# Reshaping a nanobody against a SnoaL-like protein

The starting design was a 126-residue nanobody modelled against a SnoaL-like domain-containing protein. Every structure and outcome here was computed, and none rests on a binding measurement.

Target sequence: MTLNTPKTWDELPPTITTYLTAHEAKDAATAITVFAPDAVVTDEGHTYRGHDSISDWLCNAASEFSFTTEFVGATTPEAGGVDVVQHLEGDFPGGTADLHFRFTLDGALITRLVIEP

Starting nanobody: QVQLVESGGGLVQAGGSLRLSCAVSGRTSSVYAVGWFRQAPGKEREFVATINWSSGGTLYADSVKGRFTISRDTAKNMVFLQMNSLKIEDTALYYCAVMTYPSYRRYSRPDYYDYWGQGTQVTVSS

Predicted starting complex, target first:
Amino acid sequence: MTLNTPKTWDELPPTITTYLTAHEAKDAATAITVFAPDAVVTDEGHTYRGHDSISDWLCNAASEFSFTTEFVGATTPEAGGVDVVQHLEGDFPGGTADLHFRFTLDGALITRLVIEP
Amino acid sequence: QVQLVESGGGLVQAGGSLRLSCAVSGRTSSVYAVGWFRQAPGKEREFVATINWSSGGTLYADSVKGRFTISRDTAKNMVFLQMNSLKIEDTALYYCAVMTYPSYRRYSRPDYYDYWGQGTQVTVSS
């Protein structure tokens, strides 16, 4: 296990809290603003590259379910980036999930986001 | 890898019932969910039902809700689709499919399922 520095919500970069808050509010217009133009999102093994693809992903137009998120904790690995754990509860068949949101930033913008268990 | 074999298809009159079975073998520890899809000639593959392997949570297409029941037997690595009150429009080739990667967003999309059976034909006559 790499050395990880625990972070509270208030210690997260504003870019990340803006994304997480906008995502919870289903506010795709705000959420897209924190992604670099050539950013890459990987979620559930599927990859979304660039603003058009990420915006479609953000809108939940293809999402079959409603869920809530709860911040569990975050770390800043020595390899870089920020790893945020959120607990999801919803009407998807699995019911609950604890997911890692692994962000890579360049300045105030997300260049890569990987969401995985 | 995971292998899937469907059985139980056949010819049935409208209003009748059939029970489909799907035997799951191979690397079964990787199974997250098992679903049923169907495809009628000239149409795209259509979601029917899915069951989460560990939780038993289910999802049904609106067109089959209340008529079809998906279930699983984790000890035997089997999934079943009980189809009641069958209609002519239920006629299709029925596929069993496995999702190996956890999902909180989509269970009805075929591209979320990694392994597929060869299908079993269900034909509903008037």
């Amino acid at each position: 296990m790499t050395l990880n520095t625990p972070k509270t919500w208030d210690e997260l970069p504003p870019t990340i809290t803006t994304y997480l808050t906008a995502h919870e509010a289903k506010d795709a217009a705000t959420a897209i603003t924190v992604f670099a133009p050539d950013a890459v999102v990987t979620d559930e093994g599927h990859t979304y590259r660039g603003h058009d693809s990420i915006s479609d992903w953000l809108c939940n137009a293809a999402s079959e379910f409603s869920f809530t998120t709860e911040f569990v904790g975050a770390t800043t690995p020595e390899a870089g980036g920020v790893d945020v754990v959120q607990h999801l509860e919803g009407d998807f068949p699995g019911g609950t999930a604890d997911l890692h949101f692994r962000f890579t930033l360049d300045g105030a913008l997300i260049t890569r986001l990987v969401i995985e268990p | 890898q995971v292998q899937l074999v469907e059985s139980g298809g056949g010819l049935v009159q409208a209003g009748g019932s059939l029970r489909l079975s799907c035997a799951v073998s191979g690397r079964t520890s990787s199974v997250y969910a098992v679903g049923w899809f169907r495809q009628a000639p000239g149409k795209e593959r259509e979601f029917v039902a899915t069951i989460n392997w560990s939780s038993g949570g289910t999802l049904y297409a609106d067109s089959v809700k209340g008529r079809f029941t998906i279930s699983r037997d984790t000890a035997k690595n089997m999934v079943f689709l009980q189809m009641n009150s069958l209609k002519i429009e239920d006629t299709a080739l029925y596929y069993c499919a496995v999702m190996t990667y956890p999902s909180y967003r989509r269970y009805s999309r075929p591209d979320y399922y990694d392994y597929w059976g060869q299908g079993t034909q269900v034909t509903v006559s008037s």

Residues are numbered sequentially along each chain, without an antibody numbering scheme.

The nanobody made most of its contacts through CDR3. Its Y104 lay against the target's hydrophobic F67, L88, F92 and L99 and hydrogen-bonded to D43. Nearby, binder residues S103 to S108 made hydrogen bonds around two acidic loop residues of the target, E44 and E64. From CDR2, N52 and S55 met the target's P93–G94 loop, while L59 rested on its F65.

## N52S and Y101E

By the model's reckoning, the N52S/Y101E variant was a much weaker binder than the starting design. It yielded no reliable pose. Binder N52 had touched the target's P93 and G94, and Y101 its E44 and G45. A glutamate beside E44 could be repelled, though the smaller serine may also have hurt.

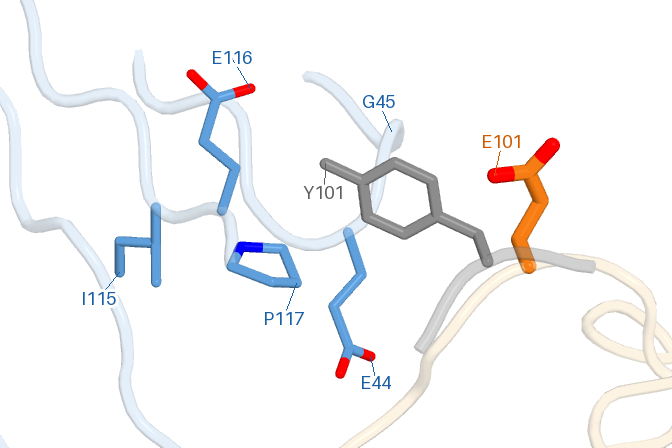
Y101E near target E44, G45 and P117, with the old side chain gray, the new one orange and target residues blue. Each close-up shows one of several predicted models, with close polar atoms joined by dashes; some don't hold up in repeat predictions, and the text doesn't count them.

## P102F and Y107W

The P102F/Y107W variant was predicted to bind more strongly than the starting design. In CDR3, P102 had touched only the target's P117, whereas phenylalanine also reached F92, A97 and L99. W107 kept the tyrosine's contacts with target E64, F65 and P93 but lacked its hydrogen bond to G94. Elsewhere, binder R105 gained a salt bridge to target E44, and N52 replaced S55 in bonding to P93.

Fuller coverage of the hydrophobic patch is a plausible explanation, though neither substitution was tested alone. Both were carried forward.

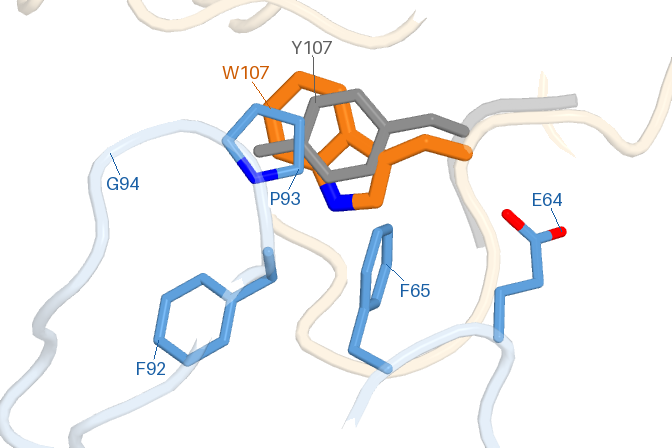
Y107W beside target E64, F65, F92, P93 and G94.

## Y101L and S103K

The Y101L/S103K variant's predicted grip was looser than that of the best design so far. Leucine made no lasting contact where tyrosine had covered the target's E44 and G45. Lysine still touched E44 but lost serine's hydrogen bond, and binder R105's salt bridge to E44 disappeared too. Adding a positive charge near an acid need not make up for disturbing well-placed bonds.

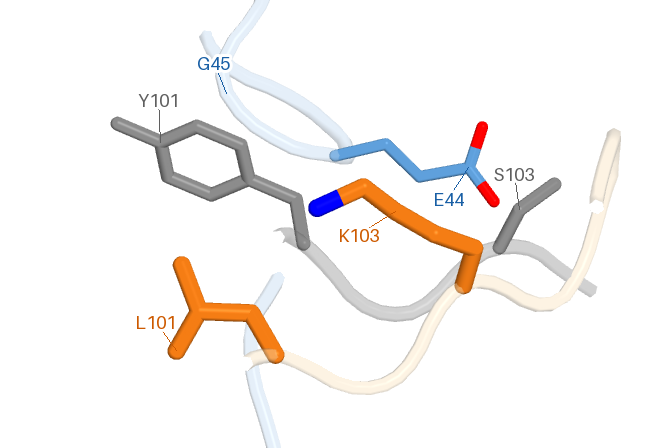
Y101L and S103K beside target E44 and G45.

## S55V and G57P

There was reason to expect that S55V with G57P left binding about the same. In CDR2, valine only grazed the target's G94, as serine had. Proline settled against target P93 and G94 more fully than glycine, but binder N52 lost its packing against P93. The gain and loss may have cancelled, and the pair was not kept.

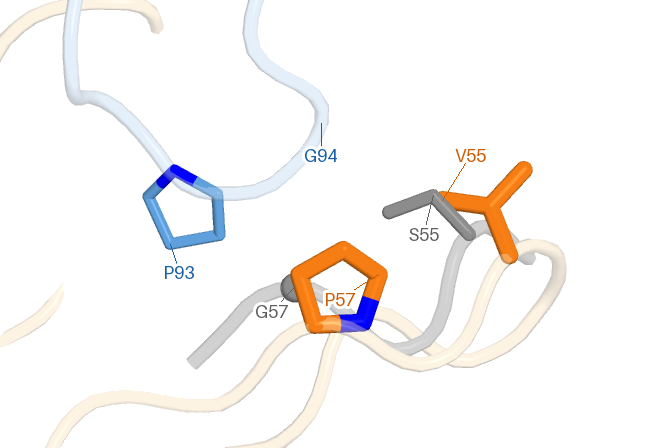
S55V and G57P beside target P93 and G94.

## Y101K and R106G

Engineered into the best design so far, Y101K and R106G sharply loosened predicted binding. The model could not place this variant with confidence. Binder R106 had bonded to the backbone of target N60 and A62 and leaned on E64. Glycine offers no side chain for this and may make CDR3 floppier, while lysine may have been a poor replacement for the ring against target E44 and G45.

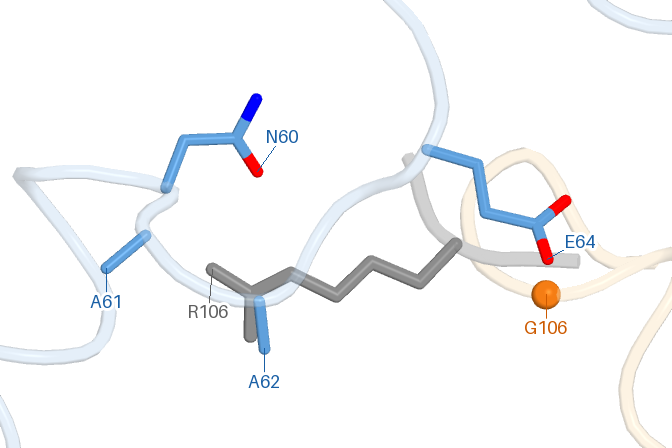
R106G near target N60, A61, A62 and E64.

## G57I and L59R

The model rated the G57I/L59R variant a far weaker binder than the best design so far. Yet isoleucine added packing against the target's P93 and G94, and arginine kept leucine's contact with F65 while gaining a salt bridge to D91 and a hydrogen bond to E64's backbone.

Meanwhile, binder N52, R105 and R106 each lost a hydrogen bond to the target's backbone. The larger CDR2 side chains may have shifted the fit, but the contacts do not readily explain so large a drop.

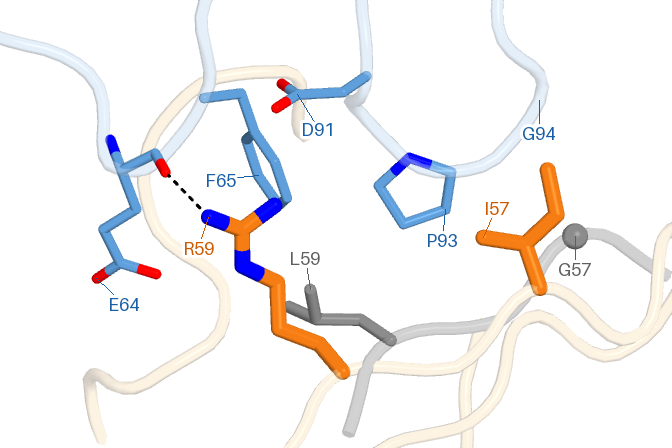
G57I and L59R near target E64, F65, D91, P93 and G94.

## R105K and S108N

The R105K/S108N variant was expected to show weaker binding than the best design so far. Binder R105 had formed salt bridges with both D43 and E44 of the target. Lysine kept only the one to D43, and a backbone bond to S63 replaced the one to N60. N108 still hydrogen-bonded to target E64 but lost serine's backbone bond to it. Arginine's broad, forked tip may suit this acidic pair better, although either substitution could be responsible.

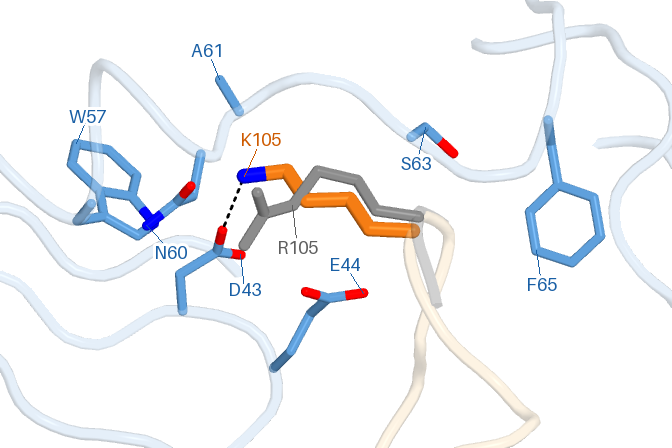
R105K among target D43, E44, N60, A61 and S63.

## N52W and R105M

The modelled grip of the N52W/R105M variant was much looser than before. Tryptophan lay against the target's P93 and G94 without asparagine's hydrogen bond to P93. Methionine preserved arginine's packing and its main-chain bonds to target E44 and E64, but being uncharged, it lost both salt bridges. Filling the space apparently could not replace the polar interactions at one or both sites.

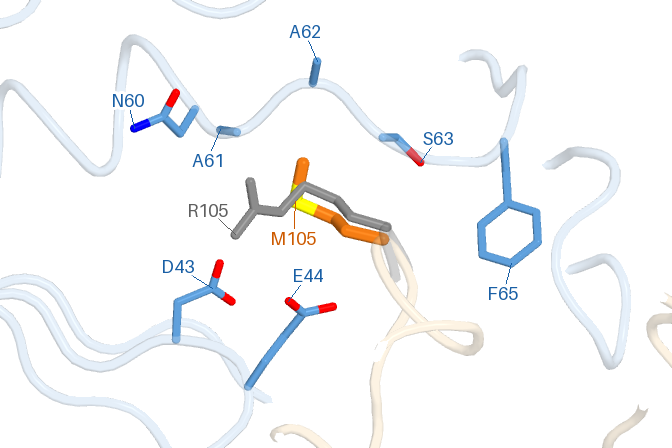
R105M among target D43, E44, N60, A61 and S63.

## N52L and S108N

There was reason to expect that N52L with S108N made binding weaker. Leucine is about asparagine's size, but its side chain cannot hydrogen-bond, and it only brushed the target's P93 and G94. N108 again lacked the backbone bond to target E64. Both variants containing S108N fell short, which casts suspicion on it without isolating it.

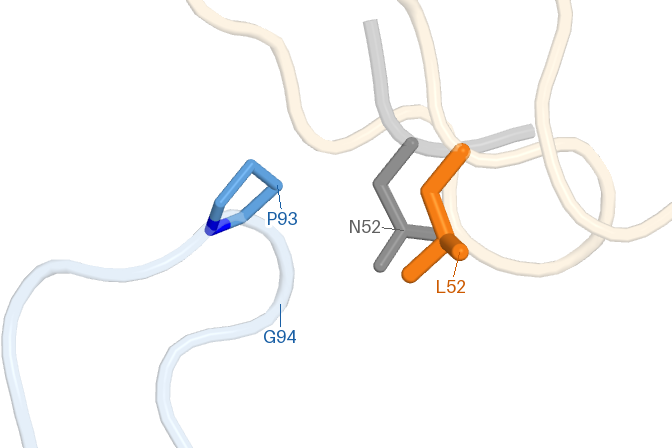
N52L beside target P93 and G94.

## Y32R and S108D

Introducing Y32R and S108D greatly loosened computed binding. No dependable pose emerged. Y32, in CDR1, had made only glancing contact with the target's P117, whereas S108 had hydrogen-bonded to its E64. Aspartate would put one negative charge against another there, a likely problem, though the arginine may have contributed.

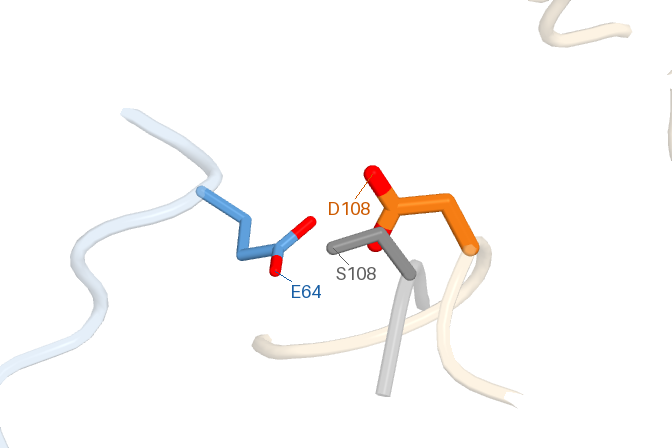
S108D beside target E64.

## Y101N and R106Y

By the model's reckoning, the Y101N/R106Y variant was a much stronger binder than the best design so far. Asparagine kept contact with the target's E44 and G45. Y106 gave up arginine's hydrogen bonds and instead lay along target A62, S63 and E64. Binder Y104 regained contact with target F92, while R105 lost its D43 salt bridge but bonded to the side chains of Y48 and N60.

Position 101 evidently did not require a ring, nor position 106 a charge. A neutral polar residue at the first and a broad flat one at the second may have seated CDR3 better. Both were carried forward.

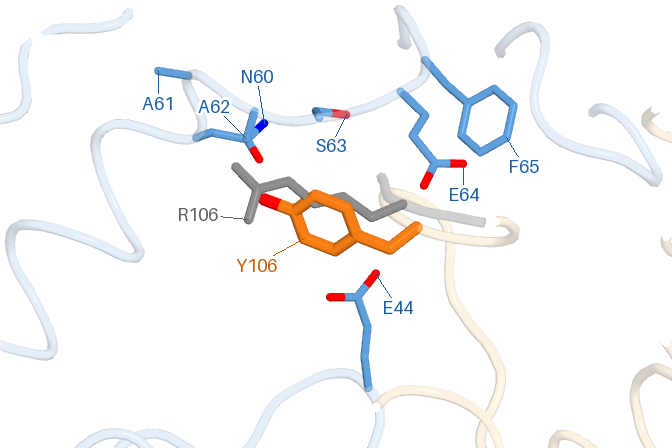
R106Y along target A62, S63 and E64.

## Y32N and Y112Q

The Y32N/Y112Q variant was predicted to bind far more weakly than the best design so far. N32 lost tyrosine's light touch on the target's P117. At the end of CDR3, glutamine replaced Y112's packing against target E44 and H46 with hydrogen bonds to both. Binder N101 also came away from E44 and G45, and N52 lost its bond to P93. The new hydrogen bonds, perhaps exposed to competing water, may have been worth less than the lost packing.

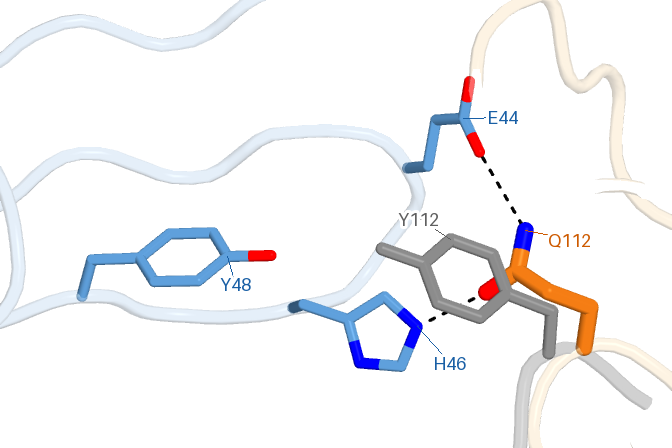
Y112Q near target E44, H46 and Y48.

## L59T and Y104N

The L59T/Y104N variant's predicted grip was far looser than before. It had no trustworthy pose. Binder Y104 had paired a ring against the target's hydrophobic patch with a hydrogen bond to D43, and asparagine is probably too short and polar to do both. Threonine also offered less nonpolar surface than leucine for target F65.

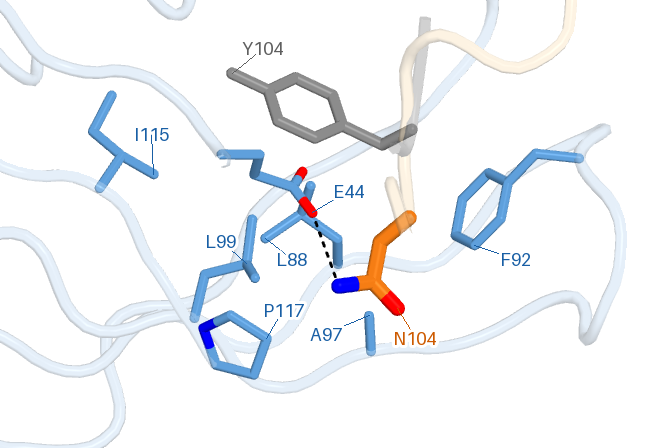
Y104N near target E44, L88, F92 and L99.

## Y32N and Y104S

There was reason to expect that Y32N with Y104S made binding much weaker. Again the model found no convincing pose. Serine keeps a hydroxyl but lacks the ring that met target F67, L88, F92 and L99. Y32N had appeared earlier in a variant that fared poorly yet still docked, which points toward Y104S for the lost pose.

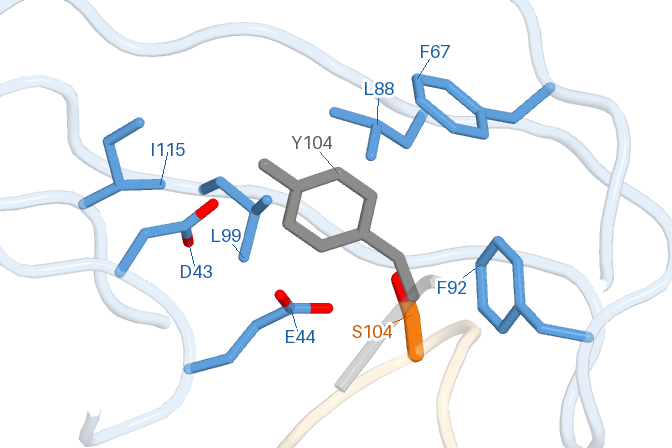
Y104S, laid onto the earlier design's pose, near target D43, F67, L88, F92 and L99.

## S29F and S108R

Engineered into the best design so far, S29F and S108R tightened predicted binding. Position 29, in CDR1, made no persistent target contact with either side chain. R108 kept serine's backbone bond to target E64 and added packing and a salt bridge, while binder L59 picked up target P93. Charge pairing is the likelier explanation, consistent with the poor showing of the S108D variant, but an indirect effect of F29 cannot be excluded. Both were kept.

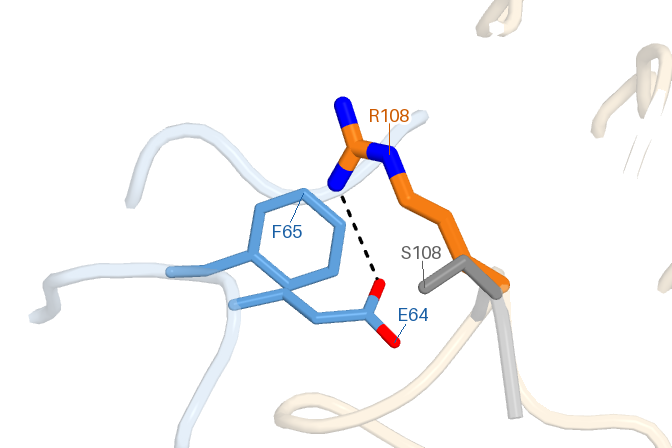
S108R beside target E64 and F65.

## The final design

The best design overall carried S29F, Y101N, P102F, R106Y, Y107W and S108R. It had a confidently modelled interface and was predicted to bind far better than the starting nanobody.

Final nanobody: QVQLVESGGGLVQAGGSLRLSCAVSGRTFSVYAVGWFRQAPGKEREFVATINWSSGGTLYADSVKGRFTISRDTAKNMVFLQMNSLKIEDTALYYCAVMTNFSYRYWRRPDYYDYWGQGTQVTVSS

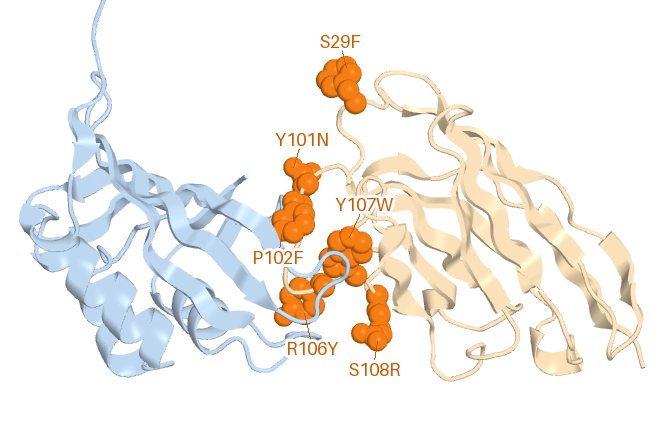
The final complex, with the target pale blue, the binder pale orange and side chains that differ from the start as orange spheres.

## What this target wants from a binder

The predictions favor aromatic side chains on the target's hydrophobic patch: binder Y104 against F67, L88, F92 and L99, with a hydrogen bond to D43, and F102 reaching A97 and P117. They also favor rings at binder positions 106, 107 and 112, covering the target's A62–F65 loop, P93 and H46.

For the target's acidic E44 and E64, they favor binder arginines at 105 and 108, supported by S103 and by CDR3's backbone hydrogen bonds. Neutral, polar N101 suited the edge by target G45. In CDR2, the preferred arrangement kept N52 bonded to target P93 and L59 against F65.

The predictions argue against acids facing E44 or E64, small polar replacements for binder Y104 or Y112, glycine at 106, and trading established hydrogen bonds for bulk at 52 or 105. Because substitutions came in pairs, these preferences are inferences about individual positions.